Q: What is the target, and where does the binder sit?

A: It is an Arm DNA-binding domain-containing protein from Flavobacteriaceae, possibly just one domain of it. A 63-residue minibinder is modelled against a site formed by helix and strand residues.

Q: Here is the target: MTSNAKIVLRKKPNKNGLYPLAIRISKNRHSNYHYIGHYIELEYWDEKNIRVRKSHPNAANLNNLLVKKLSEANKMLMDLQAEKTRFIIKSY

And the starting binder: MSDEQEVAERAKTARGMWNALRDVRERRGIAGKFIDEMSDDEFRFVTTMWSIAMEAFEAAQAQ

A model of the two together, with the target as the first chain:
């Protein structure tokens, strides 16, 4: 199984010109997004390192939250995989 | 129960909600599937359920 969860900044700004931070979970051509409730100016997004730049006033907190949220998404994916293993073992 | 124990229980409750939804995933035939094995409807359902559970977890911690 390939990891299908990524941190992203969505290209869909709100009315104030701010862009939402999210976790993208993807399956082939389809994606669903978990929004973390925070928006930033595009200038603060580090696309190369996939993080909020240190120049942002709340960078440390936002980056910690993003890492935590990515970890939770990966846990969900692992839980689904573990459910498959449990069913196989229990069936014998 | 201390405030720390209560916060820990709420954190478990959010994850407990996700785990309790395993019965729903089983009834829908999703349990035991990798995300890539799901139909589009199953994928949308499971990722939306997870997202809601995480939002509920965050809301509980903000109180």
């Amino acid at each position: 199984m390939t990891s299908n969860a990524k941190i992203v900044l969505r290209k869909k700004p709100n009315k104030n010109g701010l862009y939402p931070l999210a976790i993208r979970i993807s399956k082939n051509r389809h994606s669903n997004y978990h929004y973390i409730g925070h928006y930033i100016e595009l200038e603060y997004w580090d696309e190369k390192n996939i993080r909020v730049r240190k120049s942002h006033p709340n960078a440390a907190n936002l980056n910690n939250l993003l890492v935590k949220k990515l970890s939770e998404a990966n846990k969900m994916l692992m839980d689904l995989q573990a459910e498959k293993t449990r069913f196989i073992i229990k069936s014998y | 129960m201390s405030d720390e124990q209560e916060v820990a229980e709420r954190a478990k409750t959010a994850r407990g909600m996700w785990n309790a939804l395993r019965d729903v995933r089983e009834r829908r035939g999703i349990a035991g599937k990798f995300i890539d094995e799901m139909s589009d409807d199953e994928f949308r359902f499971v990722t939306t359920m997870w997202s809601i559970a995480m939002e509920a977890f965050e809301a509980a911690q903000a109180q």

How do they meet?

A: Binder helix 3 lays F43, T47 and W50 around target I25, while helix 2 and the following loop lie near target L80. These structures and all the outcomes are computed predictions, with no binding measurements behind them.

Q: What does the first step, R44S+T47I+E58D in the binder, do?

A: Predicted affinity rises, making this the current lead. All three swaps lie in helix 3. R44 only grazes target N32, whereas the small S44 hydrogen-bonds to target H30 and N32. I47 gives up threonine's hydrogen bond to target N32 but keeps its packing and adds target M76, a suitably nonpolar neighbour. D58 retains the salt bridge to target K69 and loses the one to K68. No single swap can take the credit.

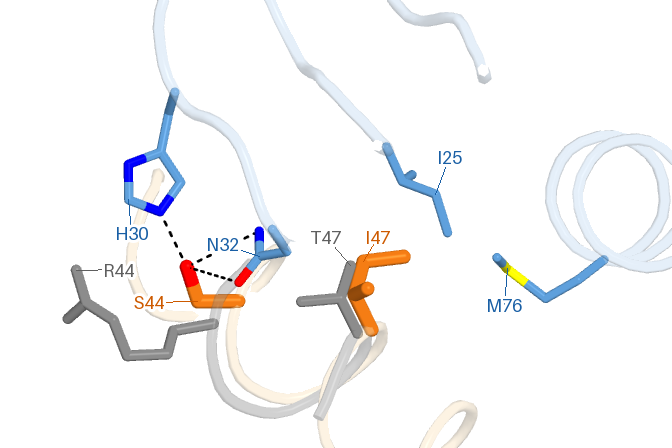
T47I and R44S, old side chains gray and new ones orange, with target I25, H30, N32 and M76 in blue. Only one of the repeated predictions is pictured each time, with dashes for its possible hydrogen bonds; the discussion ignores those that don't recur across predictions.

Q: And F34S+M38L+M54Q?

A: Predicted affinity falls. In the loop, S34 loses most of phenylalanine's contact with target K84, while L38 preserves the backbone hydrogen bond to target K27. In helix 3, Q54 only skims target E72, which methionine rests against. Binder E37 also loses its salt bridge to target K84.

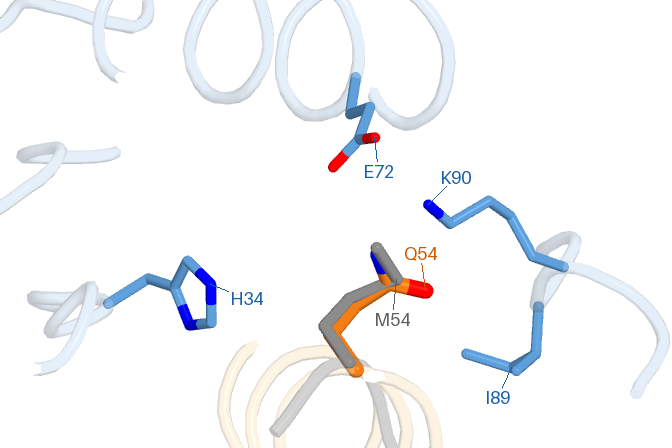
M54Q with target H34, E72, I89 and K90.

Q: What about G32F+K33Q+W50H?

A: It brings a steep fall in predicted affinity, and the binder cannot be placed reliably. Loop residues G32 and K33 have little contact to lose, but W50 spans target I25, H34, E72, A73 and M76. The smaller, more polar histidine probably cannot fill that space.

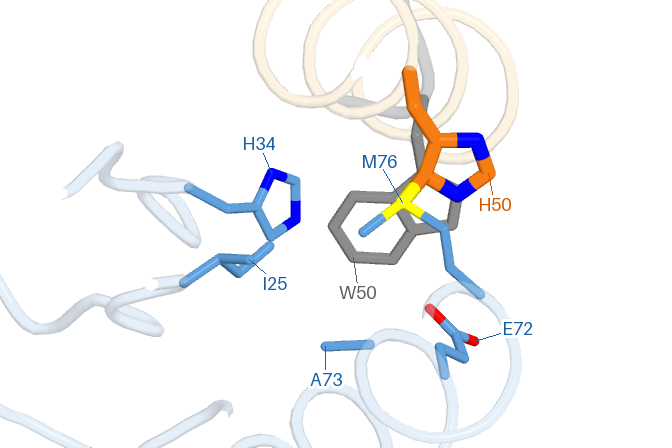
W50H with target I25, H34, E72, A73 and M76.

Q: How does F43Y+W50L fare?

A: Predicted affinity falls sharply, leaving the binding geometry uncertain. In the current lead, F43 nestles against target I25, S26, K27 and L77. Adding a hydroxyl there and removing the broad ring at binder position 50 could each disturb the packing.

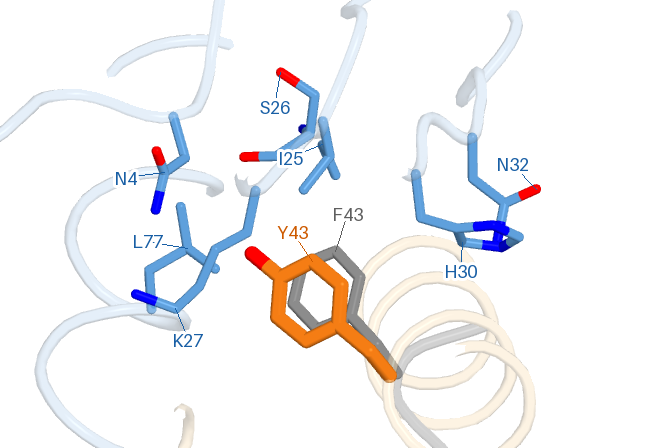
F43Y with target I25, S26, K27, L77 and neighbours.

Q: What happens with E37Q+F43H+D58I?

A: There is a large fall in predicted affinity, with no dependable pose to inspect. The swaps remove the charges that pair with target K84 and K69 and put a more polar ring at binder position 43. Any of these might contribute.

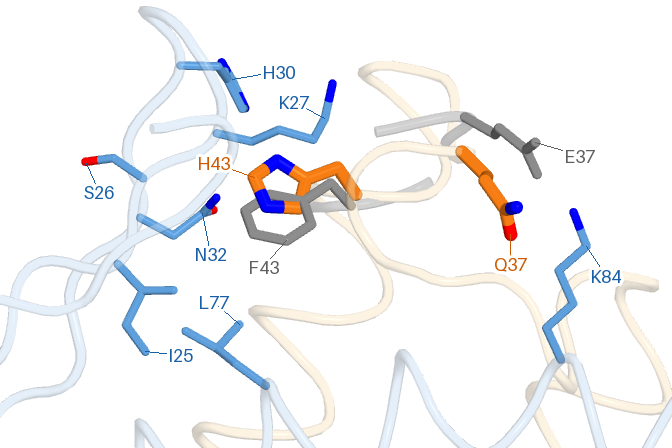
F43H and E37Q, overlaid on the earlier design's pose, with target I25, K27, L77 and K84.

Q: And G32Q+F34Q, both in the loop?

A: Predicted affinity falls. Each glutamine meets target K84 much as its predecessor does, but binder I35 loses its packing and backbone hydrogen bond with target Q81. The cost may therefore be indirect, through how the loop sits.

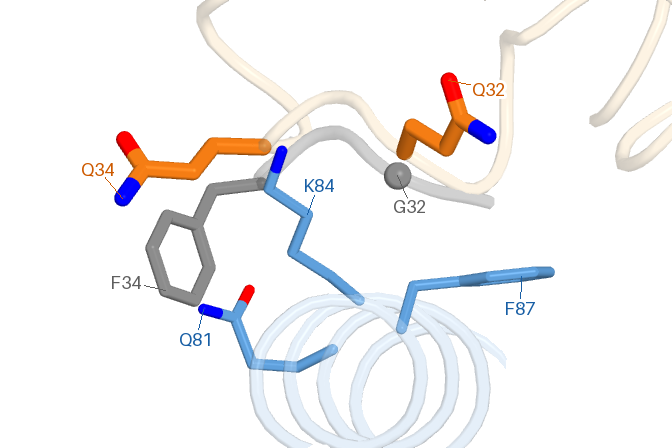
F34Q and G32Q with target Q81, K84 and F87.

Q: What comes of G32W+V46T?

A: Predicted affinity falls a long way. Despite its bulk, W32 finds no lasting partner, and T46 in helix 3 touches target L80 as valine does. Binder I35 loses contacts with target K27, L77 and Q81. Replacing flexible glycine may distort the loop, and threonine's hydroxyl may suit a leucine neighbour poorly.

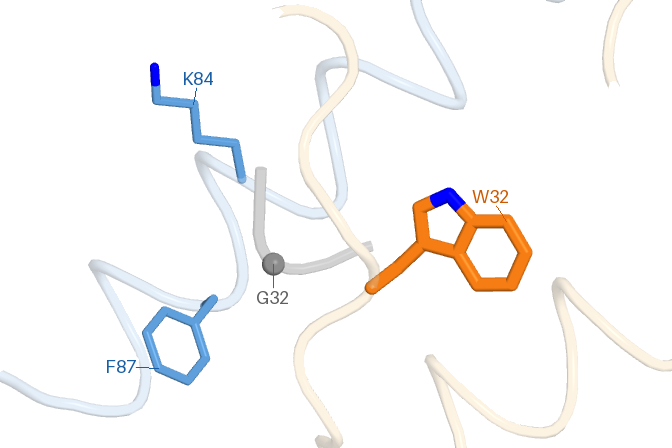
G32W with target K84 and F87.

Q: How about F43L+S44R+V46T?

A: This step lowers predicted affinity. L43 keeps target K27 and reaches N32, but lets go of I25, S26 and L77. R44 forfeits serine's hydrogen bonds, and T46 hardly reaches target L80. Helix 3 seems to fit less closely.

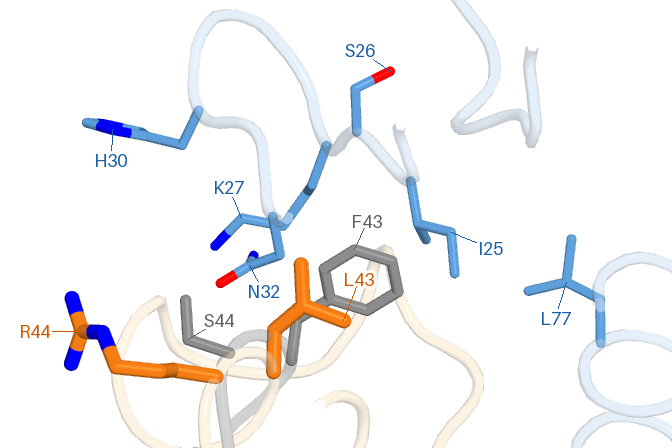
F43L and S44R with target I25, K27, H30, N32 and L77.

Q: What does N19D+F34S+M54Q give?

A: A large rise in predicted affinity, and all three swaps join the current lead. S34 maintains contact with target K84, and Q54 trades target E72 for H34. Binder position 19, in helix 2, has no stable target contact before or after. The unfavorable second step differs only in carrying M38L and lacking N19D, and the contacts do not explain so large a reversal.

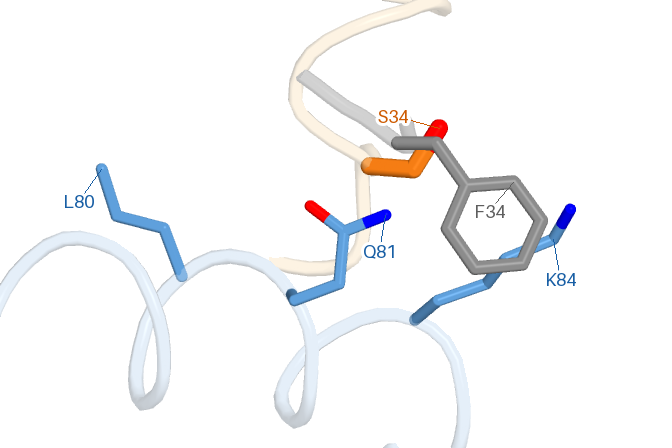
F34S with target L80, Q81 and K84.

Q: And E26Q+F43Y+E55Y?

A: Predicted affinity falls heavily. Q26 in helix 2 gains contact with target I88, Y43 hydrogen-bonds to the target backbone at I25, and Y55 in helix 3 does so at target Y35. However, the binder shifts, its residue 43 leaves target L77, and its S44 loses the bond to target N32. The new contacts apparently fail to repay those losses.

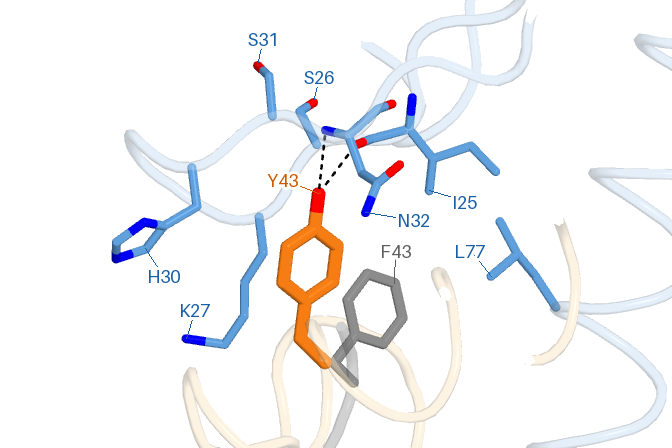
F43Y with target I25, K27, H30, N32 and L77.

Q: What is the effect of G32D+S44E+V46S?

A: Predicted affinity drops steeply. D32 stays at the margin, E44 loses the hydrogen bonds to target H30 and N32, and S46 no longer holds target L80. Glutamate may be too long for its spot, and serine too small and polar to replace valine.

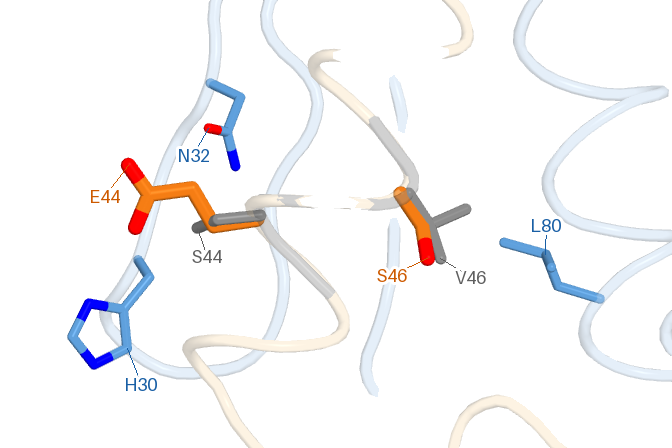
S44E and V46S with target H30, N32 and L80.

Q: What about E26I+I47L+W50F?

A: The fall in predicted affinity is large, and no trustworthy pose emerges. E26 has no regular partner in the current lead, whereas I47 and W50 both press against target I25 and M76. Their replacements remain hydrophobic, which suggests that size and shape matter too.

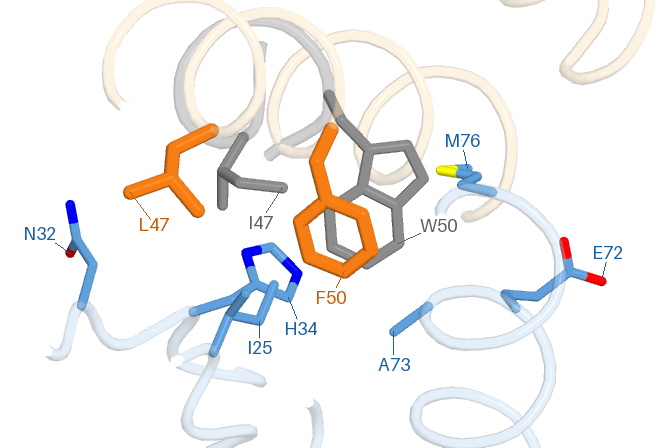
W50F and I47L with target I25, N32, H34 and M76.

Q: How does E9A+E55N turn out?

A: Predicted affinity rises, and this becomes the current lead. E55 merely brushes target H34 and Y35, while N55 hydrogen-bonds to the backbone of that Y35. Unlike a carboxylate, its amide can both donate and accept such bonds. That plausibly explains the gain, although the helix 1 swap E9A, without persistent target contact either way, may contribute.

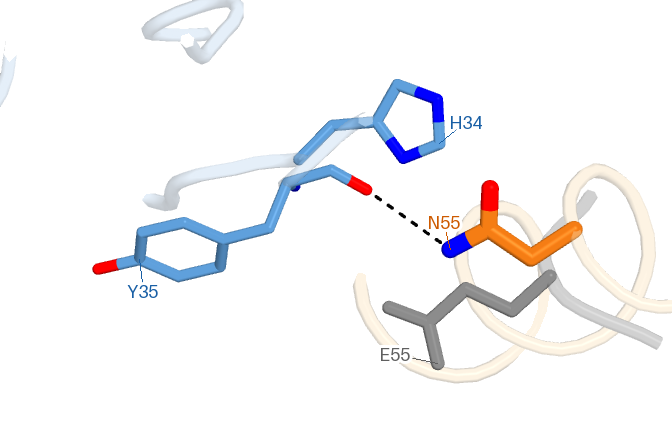
E55N with target H34 and Y35.

Q: And R22F+R25K, in helix 2?

A: Predicted affinity falls greatly. F22 makes only glancing contacts where R22 has no steady ones. R25 lies against target L80 and forms a salt bridge with target E83, and K25 does neither. Positive charge alone seems insufficient, perhaps because arginine's reach and flat tip matter.

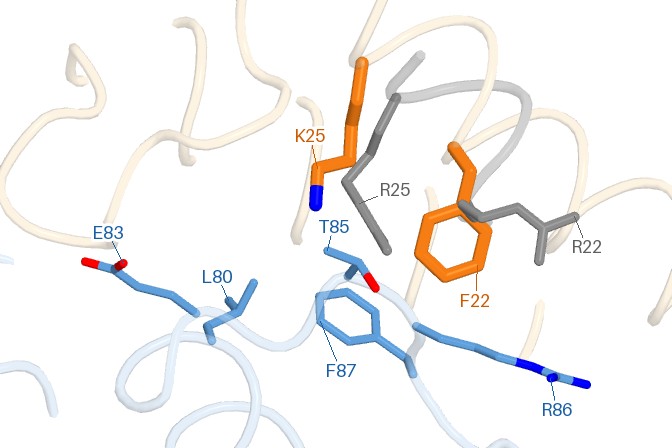
R25K and R22F with target L80, E83, T85, R86 and F87.

Q: What follows from W18A+W50T?

A: A sharp fall in predicted affinity. In the current lead, W18 of helix 2 only grazes target R86, so alanine has little contact to lose. T50 retains just target M76 from tryptophan's broad patch, making it the likelier cause, though W18 could also support the binder's fold.

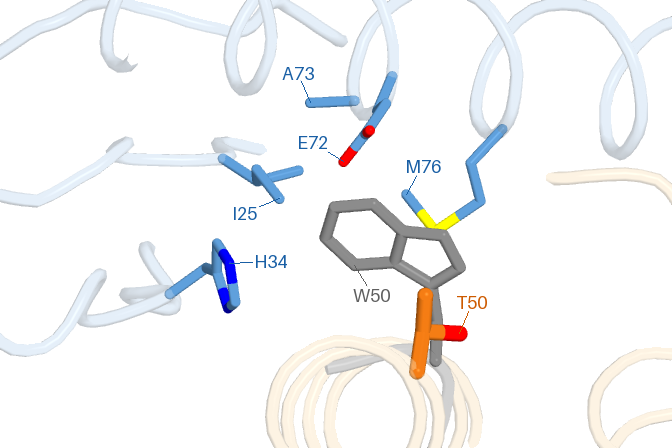
W50T with target I25, H34, E72, A73 and M76.

Q: And R25T+F43L+S44R?

A: Predicted affinity falls far below the current lead's, and the binder moves. T25 loses target L80 and E83, L43 keeps only target K27, and R44 leans on target N32 without serine's hydrogen bonds. The damage is probably shared.

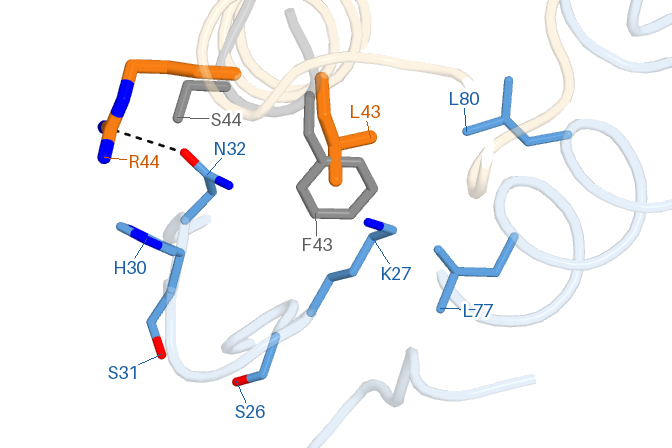
F43L and S44R with target K27, H30, N32 and L77.

Q: Which design is best overall?

A: The one carrying E9A+N19D+F34S+R44S+T47I+M54Q+E55N+E58D. Its predicted affinity is far above the start's, and its interface is modelled with confidence.

Its sequence is: MSDEQEVAARAKTARGMWDALRDVRERRGIAGKSIDEMSDDEFSFVITMWSIAQNAFDAAQAQ

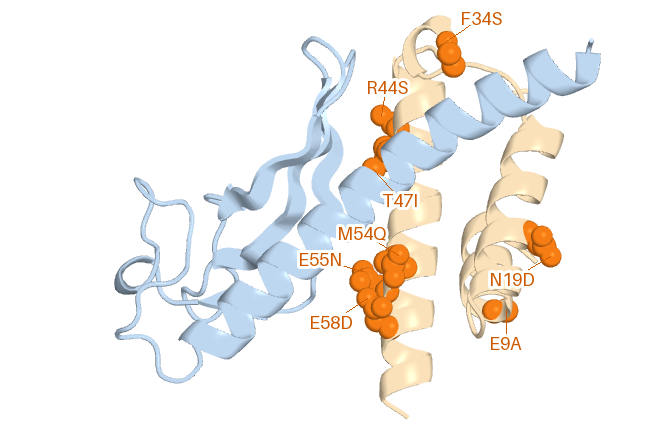
The whole final complex, target pale blue and binder pale orange, with side chains that differ from the start as orange spheres.

Q: What does this target want from a binder?

A: The predictions favor a closely fitted hydrophobic face on helix 3: F43 against target I25, K27 and L77, V46 against target L80, and I47 and W50 over target I25 and M76. Around it they favor small polar side chains, with S44 bonding to target H30 and N32, S51 to target H34, and N55 to the backbone of target Y35. Binder R25, E37 and D58 pair with target E83, K84 and K69 respectively.

Every step replacing binder F43, W50, R25, G32, S44 or V46 lowers predicted affinity, even with similar side chains such as tyrosine at 43 or lysine at 25. Because swaps come in groups, each position's preference remains an inference. On that evidence, the predictions favor keeping both aromatic anchors and the loop glycine, and avoiding long charged side chains at 44 and polar ones at 46.